This site on colicin asks a binder to handle several kinds of chemistry at once. Acidic side chains sit among lysines and arginines, strands offer backbone groups for hydrogen bonding, and a helix adds some hydrophobic surface. An antibody Fv that covers all this has to make up for the water it strips away.

The colicin target: MKKLPDWLYIWIVKALLGEIYPSIRAIAVGFNAERTLILRYYLDREMEESDRESIDDVIANILANTSSNDEIKNVVDEVFFDLRSFKDLEPLDGFVYLRKEIK

The starting Fv: VH: EVQLVQSGAEVKKPGASVKVSCKASGYTGRYLYMHWVRQAPGQGLEWIGGIIPKIGREYYRRKFQGRVTMTADTSTSTVYMELSSLRSEDTAVYYCARLYVESGDYTYYWGQGTLVTVSS VL: DVQVTQSPSSLSASVGDRVTITCRSSQSLYDSNFGNVLSWYLHKPGKAPQLLIYEVSTRASGVPDRFSGSGSGTDFTLTISSLQPEDFATYYCQQSDTDNWTFGQGTKVEIK

Structure prediction before any mutation:
Amino acid sequence: MKKLPDWLYIWIVKALLGEIYPSIRAIAVGFNAERTLILRYYLDREMEESDRESIDDVIANILANTSSNDEIKNVVDEVFFDLRSFKDLEPLDGFVYLRKEIK
Amino acid sequence: EVQLVQSGAEVKKPGASVKVSCKASGYTGRYLYMHWVRQAPGQGLEWIGGIIPKIGREYYRRKFQGRVTMTADTSTSTVYMELSSLRSEDTAVYYCARLYVESGDYTYYWGQGTLVTVSS
Amino acid sequence: DVQVTQSPSSLSASVGDRVTITCRSSQSLYDSNFGNVLSWYLHKPGKAPQLLIYEVSTRASGVPDRFSGSGSGTDFTLTISSLQPEDFATYYCQQSDTDNWTFGQGTKVEIK
């Protein structure tokens, strides 16, 4: 598994500004050779319509920052309700966000 | 279950236009390119271009630039490919294709193909 | 533009034979983030194309393990370890770098 490109990591982090809210436990990112971005949210509750709206805004911000659509061809968003320990969550090519979990 | 269903065969005269549709069901990948590929008789596969339906972002092979337009109707999950100024060389089977990525699965789903015949 | 060229253009084989098809690109298909990137497709008349191999050596969902891919840089190979009756088809290599899909001209595998 290849490391997430630094340029993509930076764009994702910037796109998440203002779009992180308490129910998000973690966000994992995959990026493959077809230039498909996989954006995976792990929530502490079932998905609601507002989660999809936030993810749409994040995706729009990511796509707005590319110099052309050649850099990212596809985006797949995935949303899971998952309460397992972070070590048990699939990180894809790496997490870009991990919530501080309260004991 | 993912399905891509294309419109039926068409016969056109040179100089006309054709509009082929591709309807997706069972999978709602919102930011995935729908690709179009054709195969002329006795020839290999030829990529034409693609569109992301949700945002209308399109990219065409340079050879087709100016003759092809791709559009989408997100309310019906349908993508259209229109090819204008048809010539006999445009006779081919036209396919739509879209990436499927889910939990361990990675493949492309393809429509059944649409035969377009351009003859005088 | 990246061109990909297959060899041979056609071949005849019997059920059970080992079949090897090569693909050569005009430029290296090595990507610093993803390694080498090339796909293989199977196509039968009257059917839609079917993805067999992506990223040089990874089988797509549902593809039998008799299909394998290898290669690097500009030279790539699809191998069918023991040809089955359903494997008589035309095979295409495909690059999908930054701008577009480019298919090889195809290799027709025919029954001997």

All structures and binding effects described here are computed, not measured. Binder residues carry a VH or VL label and are numbered sequentially along each chain, while unlabelled residues belong to the target. Each mutant is made from, and compared with, the best design so far, called the working design.

VL Asp97Tyr changes a CDR-L3 aspartate that has no lasting contact with the target. The mutant looks like neither a better nor a worse predicted binder than the starting Fv. The tyrosine's backbone hydrogen-bonds to Arg35, apparently to little effect, and the swap is set aside.

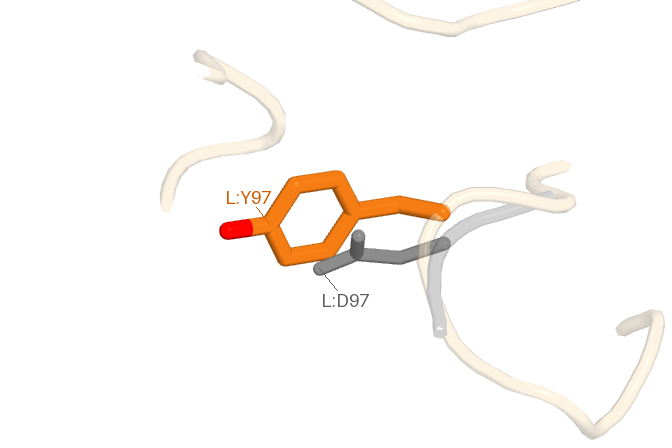
VL Asp97Tyr has no target residue near enough to draw; close-ups show the old side chain in gray, the new one in orange and target residues in blue. Dashes in these pictures mark polar contacts in a single prediction; only those that persist from model to model count as bonds in the text.

VH Tyr33Thr replaces a CDR-H1 tyrosine that rests against Lys73 and hydrogen-bonds through its backbone to Asn74. The result is predicted to be a tighter binder, and it becomes the working design. Threonine keeps the Asn74 bond and engages the backbone of Lys73 with both its own backbone and its hydroxyl. VH Ile52 and VH Tyr59 also settle against Lys73, and VH Ile55 against Leu63. The smaller side chain probably lets VH draw closer.

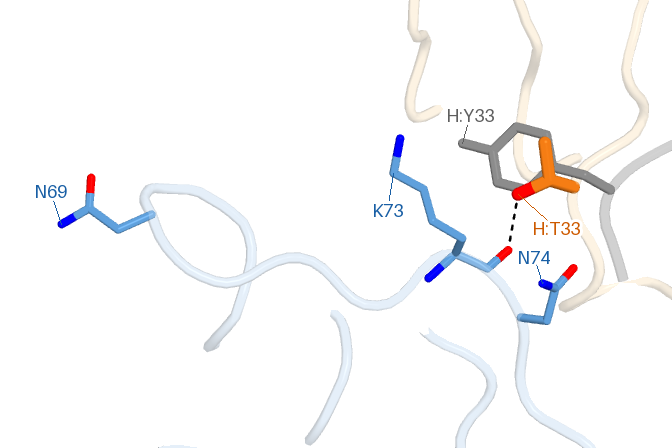
VH Tyr33Thr is shown with target Asn69, Lys73 and Asn74.

VL Asn33Lys alters a CDR-L1 residue that only grazes Lys2 and Pro5. This mutant is expected to bind about as avidly as the working design. The lysine lies against Pro5, a contact that seems too peripheral to matter, and the asparagine stays.

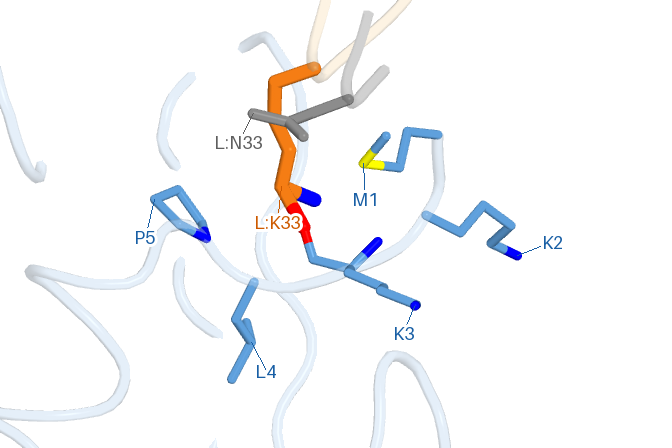
VL Asn33Lys is shown with target residues Met1 through Pro5.

VH Thr33His puts a ring in place of the threonine that bonds to Lys73 and Asn74. In the prediction it looks like a far worse binder than the working design. No reliable bound arrangement emerges, so contacts cannot explain the loss, though crowding is plausible.

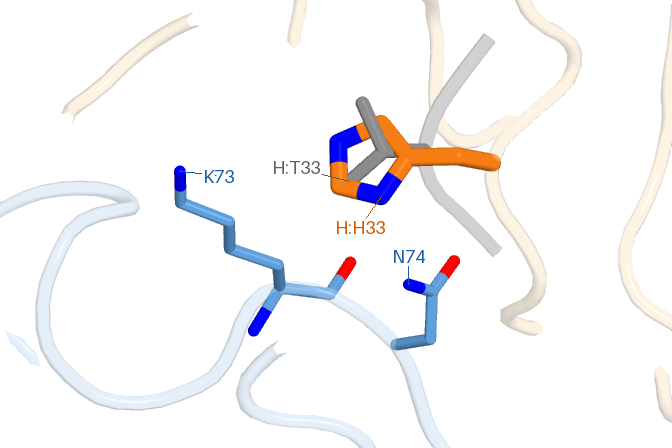
VH Thr33His appears beside target Lys73 and Asn74.

VH Thr33Asp + VH Arg57Val changes that same threonine along with a CDR-H2 arginine, which hydrogen-bonds to the backbone of Leu63 and leans on Ser67. The resulting Fv is computed to be a far looser binder than the working design. It cannot be placed on the target with any certainty, and the blame cannot be divided between the swaps.

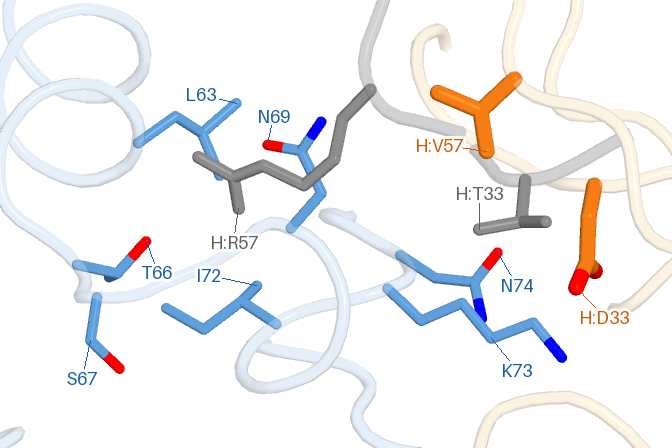
VH Thr33Asp + VH Arg57Val is shown with target residues including Leu63, Ser67, Lys73 and Asn74.

VH Arg57Gly removes the side chain that reaches Leu63 and Ser67, leaving everything else in place. The mutant is expected to bind less avidly than the working design. Glycine manages only a glancing contact with Asn69, which suggests that the arginine's reach and hydrogen bonding are useful.

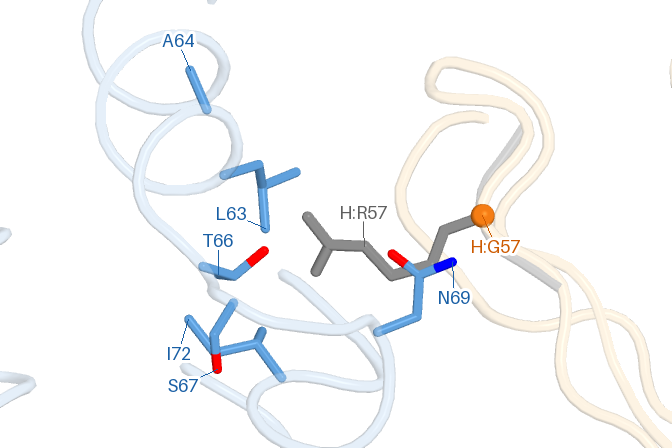
VH Arg57Gly is shown with target residues including Leu63, Ser67 and Asn69.

VH Thr33Gln offers a longer polar side chain where threonine meets Lys73 and Asn74. As modelled, it looks like a worse binder than the working design. The bonds made by its backbone survive and glutamine lies against Lys73, but the hydroxyl's bond to the Lys73 backbone is gone. Among other shifts, VH Arg57 trades Ser67 for Thr66, and VL Asp99 comes near the similarly charged Asp70. A short hydrogen-bond donor seems to fit this spot best.

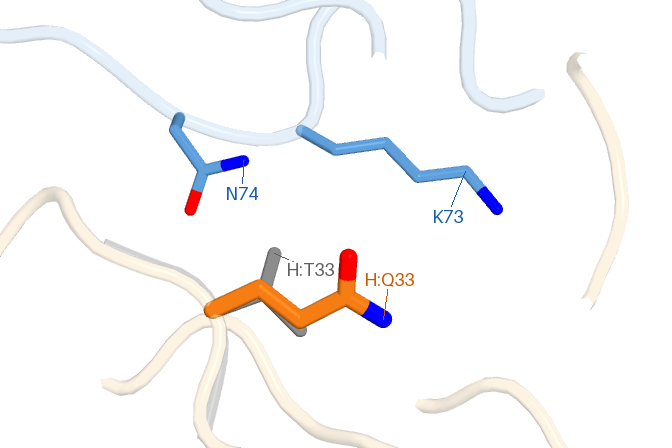
VH Thr33Gln appears beside target Lys73 and Asn74.

VH Arg57Glu reverses the charge of the residue contacting Leu63 and Ser67. The prediction is a far looser binder than the working design, with no trustworthy structure to inspect. One possible reason is that glutamate cannot donate a hydrogen bond to a backbone carbonyl, and it also brings negative charge to an acid-rich site.

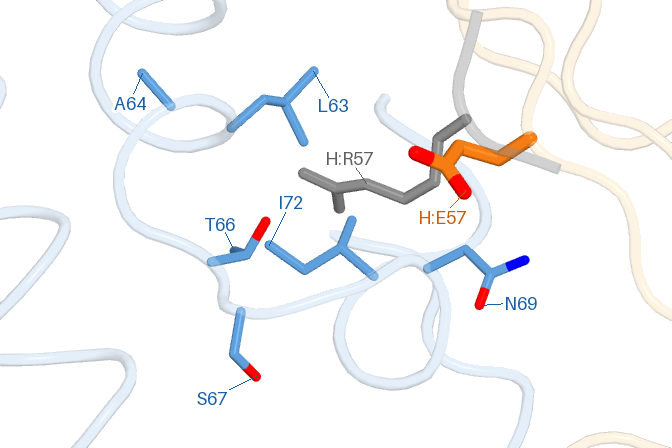
VH Arg57Glu is shown with target residues including Leu63, Thr66 and Ser67.

VL Asp99Tyr replaces a CDR-L3 aspartate that sits near the negative charge of Glu71 and bonds through its backbone to Lys73. This Fv is expected to bind about as avidly as the working design, and it is not kept. The tyrosine only brushes Lys73, while the backbone of VL Thr98 picks up a bond to that lysine and VH Tyr59 meets Asp70. Gains and losses may simply cancel.

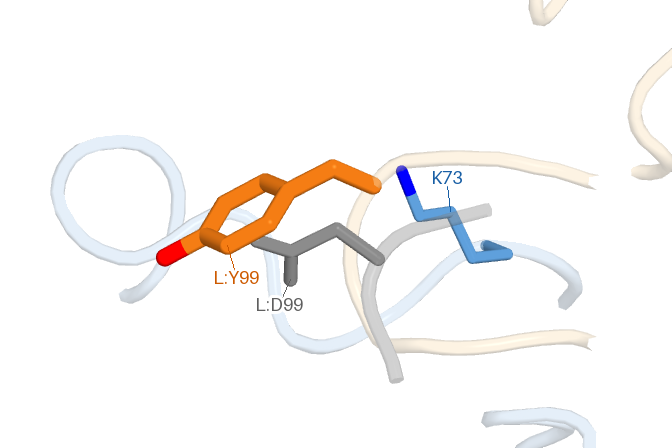
VL Asp99Tyr appears beside target Lys73.

VL Ser39Asp + VL Ser96Arg changes two serines around Glu34: the first, in CDR-L1, skims it, and the second, in CDR-L3, hydrogen-bonds to it. The pair looks like a worse predicted binder than the working design. The arginine forms a salt bridge with Glu34 and bonds to the backbone of Ala33, but the aspartate sets a negative charge beside Glu34. Repulsion, crowding or both could outweigh the new bonds.

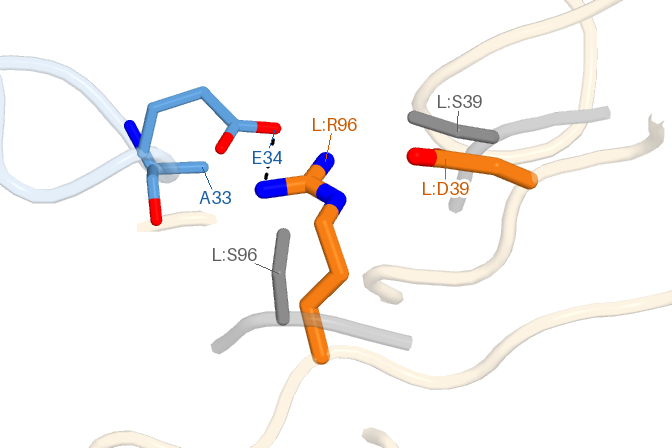
VL Ser39Asp + VL Ser96Arg is shown with target Ala33 and Glu34.

VL Ser39Leu puts a hydrophobic side chain in place of the serine that skims Glu34. The mutant is computed to be a tighter binder and becomes the working design. Leucine's own contact with Glu34 is just as faint, so it does not explain the gain. A salt bridge appears between VL Asp31 and Arg35, hinting that leucine may act by settling the surrounding loops.

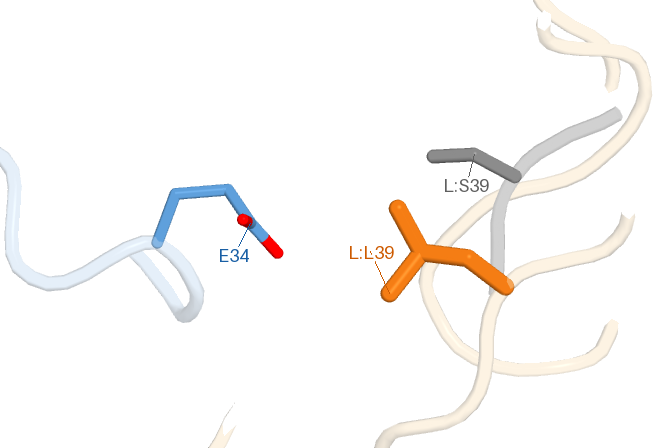
VL Ser39Leu appears beside target Glu34.

VL Leu39His exchanges that leucine, at the fringe of Glu34, for a polar ring. It is expected to bind less avidly than the working design. Histidine presses against Glu34 and hydrogen-bonds to it, and new bonds form elsewhere to Arg35 and Thr66. However, VH Tyr106 loses its bond to Glu34, and the VL Asp31 salt bridge goes too. A new hydrogen bond may be worth little when it displaces an existing one.

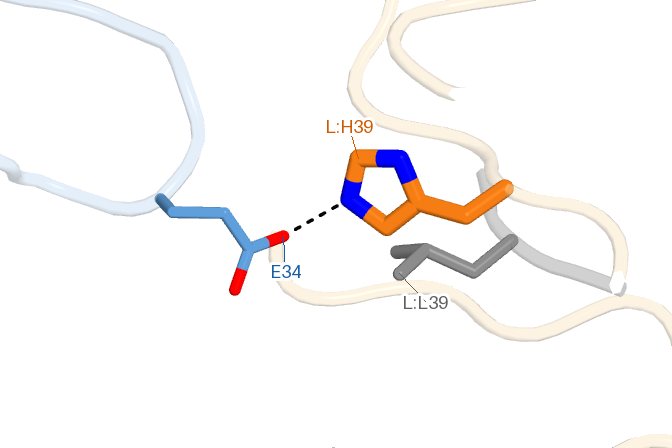
VL Leu39His is shown with target Glu34.

VL Leu39Glu places an acid where leucine lightly meets Glu34. The modelled mutant looks like a worse binder than the working design. The two glutamates lie close together and probably repel, and VL Asp31 again loses its salt bridge with Arg35.

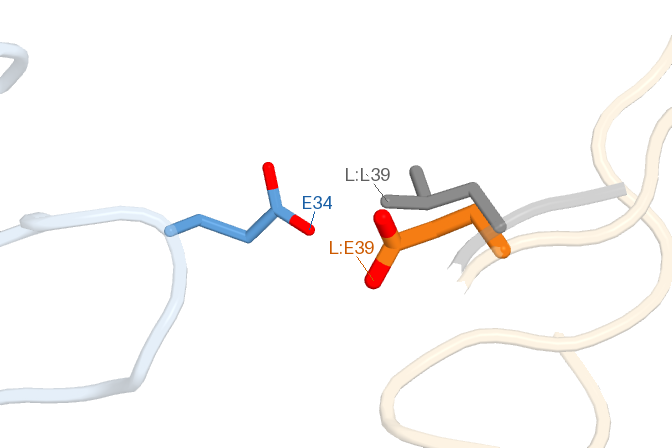
VL Leu39Glu appears beside target Glu34.

VH Leu99His + VH Tyr108Arg alters CDR-H3, where the leucine nestles against Glu34, Thr36 and Asn74, and the tyrosine both touches and hydrogen-bonds to Glu34. The result is predicted to be a far looser binder than the working design. Yet histidine adds hydrogen bonds to Asn32 and Thr36, arginine forms a salt bridge with Glu34, and VH Val101 merely moves from Val76 to Ile38. These contacts do not account for the drop. Burying more polar groups may be costly, but neither swap is tested alone.

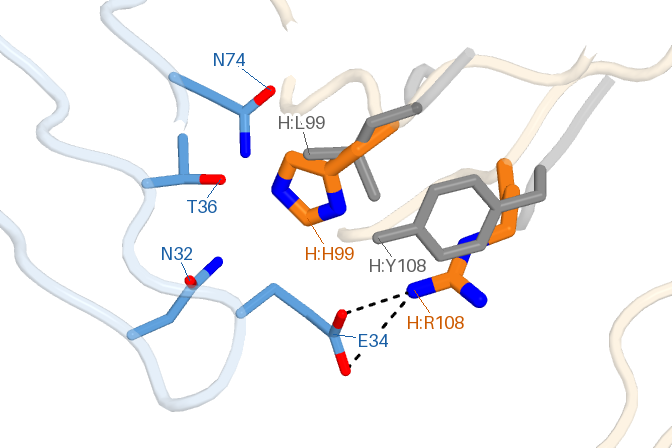
VH Leu99His + VH Tyr108Arg is shown with target Asn32, Glu34, Thr36 and Asn74.

VL Glu55Leu + VL Asp97Tyr replaces a CDR-L2 glutamate that rests on Ala33, together with the CDR-L3 aspartate that lacks a regular partner. This mutant is expected to bind more avidly, and both swaps enter the working design. Leucine keeps the Ala33 contact, and the tyrosine's backbone bonds to Arg35. Elsewhere VH Arg57 gains a bond to Thr66, VL Asp99 meets Asp70, and the VL Asp31 salt bridge is lost. Leucine plausibly suits alanine's methyl group better than an acid does. Still, VL Asp97Tyr was neutral only in an earlier background, so the credit stays with the pair.

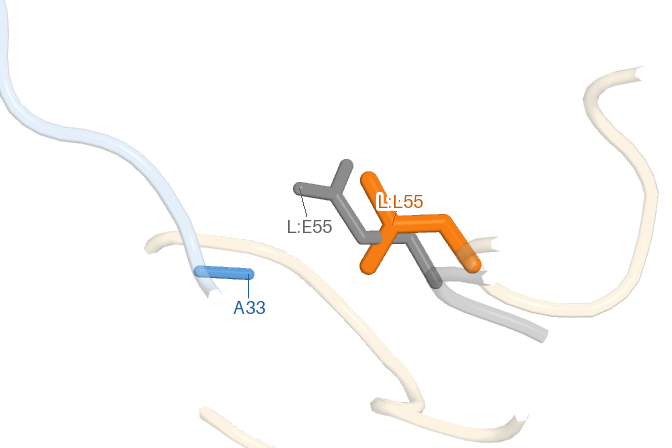
The VL Glu55Leu swap is shown with target Ala33.

VL Phe34Ser removes a CDR-L1 ring that lies across Lys2, Phe31, Asn32 and Ala33. By prediction it looks like a far worse binder than the working design. Serine hydrogen-bonds to the backbone of Asn32 and VL Asn33 moves against Phe31, but VH Tyr59 loses touch with Lys73, as does VH Leu99 with Glu34. A small polar group apparently cannot replace the ring's broad contact.

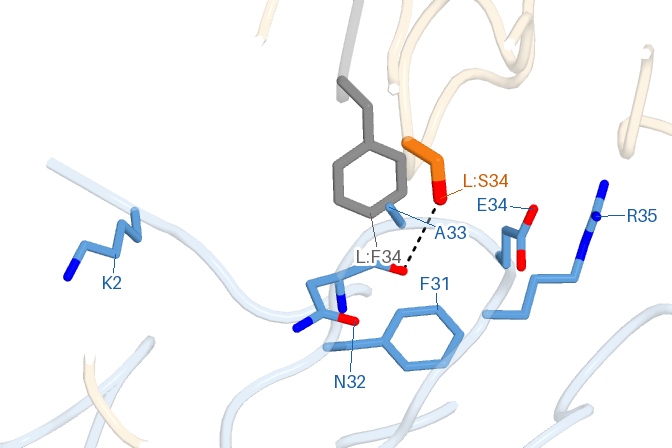
VL Phe34Ser is shown with target Lys2 and Phe31 through Arg35.

VL Ser96His enlarges the CDR-L3 residue that hydrogen-bonds to Glu34. The resulting Fv is computed to be a far looser binder than the working design. Histidine touches Glu34 without making that bond, and VH Leu99 loses its contact with the glutamate. There is probably room here only for a small donor, which also fits the earlier mutant containing VL Ser96Arg.

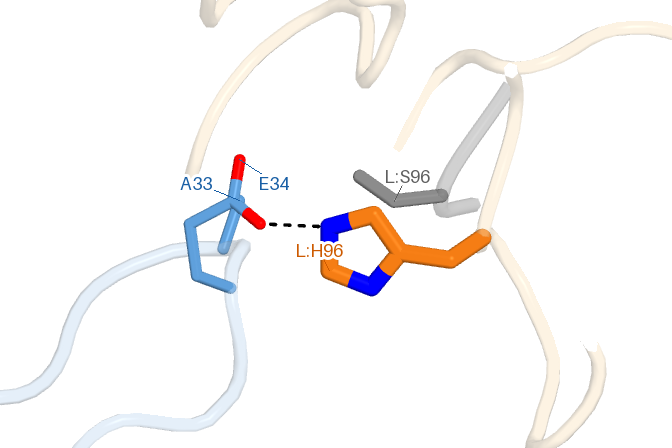
VL Ser96His appears beside target Ala33 and Glu34.

The best design of the series carries VH Tyr33Thr + VL Ser39Leu + VL Glu55Leu + VL Asp97Tyr. It is predicted to bind far better than the starting Fv, although confidence in its modelled interface is only moderate.

Its sequence: VH: EVQLVQSGAEVKKPGASVKVSCKASGYTGRYLTMHWVRQAPGQGLEWIGGIIPKIGREYYRRKFQGRVTMTADTSTSTVYMELSSLRSEDTAVYYCARLYVESGDYTYYWGQGTLVTVSS VL: DVQVTQSPSSLSASVGDRVTITCRSSQSLYDSNFGNVLLWYLHKPGKAPQLLIYLVSTRASGVPDRFSGSGSGTDFTLTISSLQPEDFATYYCQQSYTDNWTFGQGTKVEIK

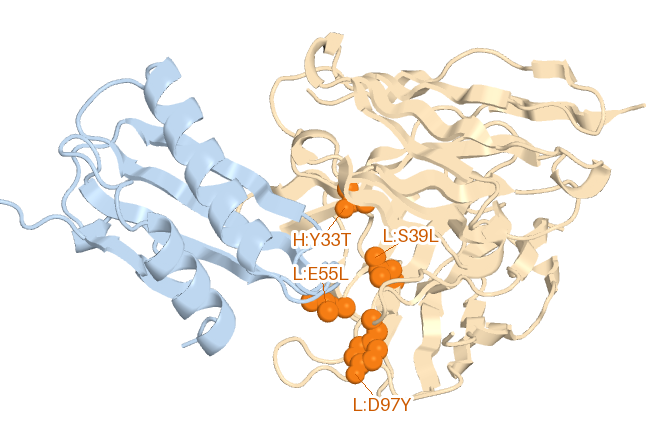
The whole final complex shows the target in pale blue and the binder in pale orange, with side chains that differ from the start as orange spheres.

So what does this target want? Along Lys73 and Asn74, the predictions favor threonine at VH 33, whose compact side chain bonds to the target backbone, over the larger tyrosine, glutamine or histidine. Toward Leu63 they favor the long, positive hydrogen-bond donor VH Arg57. VH Arg30 forms salt bridges with Asp56 and Asp77, and VH Tyr31 engages Asp56, Ile59 and Val75, though no mutant tests either position.

Around the stretch from Phe31 to Thr36, the predictions favor a broad aromatic ring at VL 34 and a hydrophobic leucine at VL 39, with VL Leu55 and VL Tyr97 supported as a pair. Glu34 appears best served by the neutral hydroxyls of VL Ser96, VH Tyr106 and VH Tyr108, with VH Leu99 alongside. The predictions argue against acids at VH 57 or VL 39, bulk at VL 96 and loss of the ring at VL 34. They also counsel against chasing a salt bridge to Glu34 for its own sake, since both double mutants that make one are predicted to bind less well.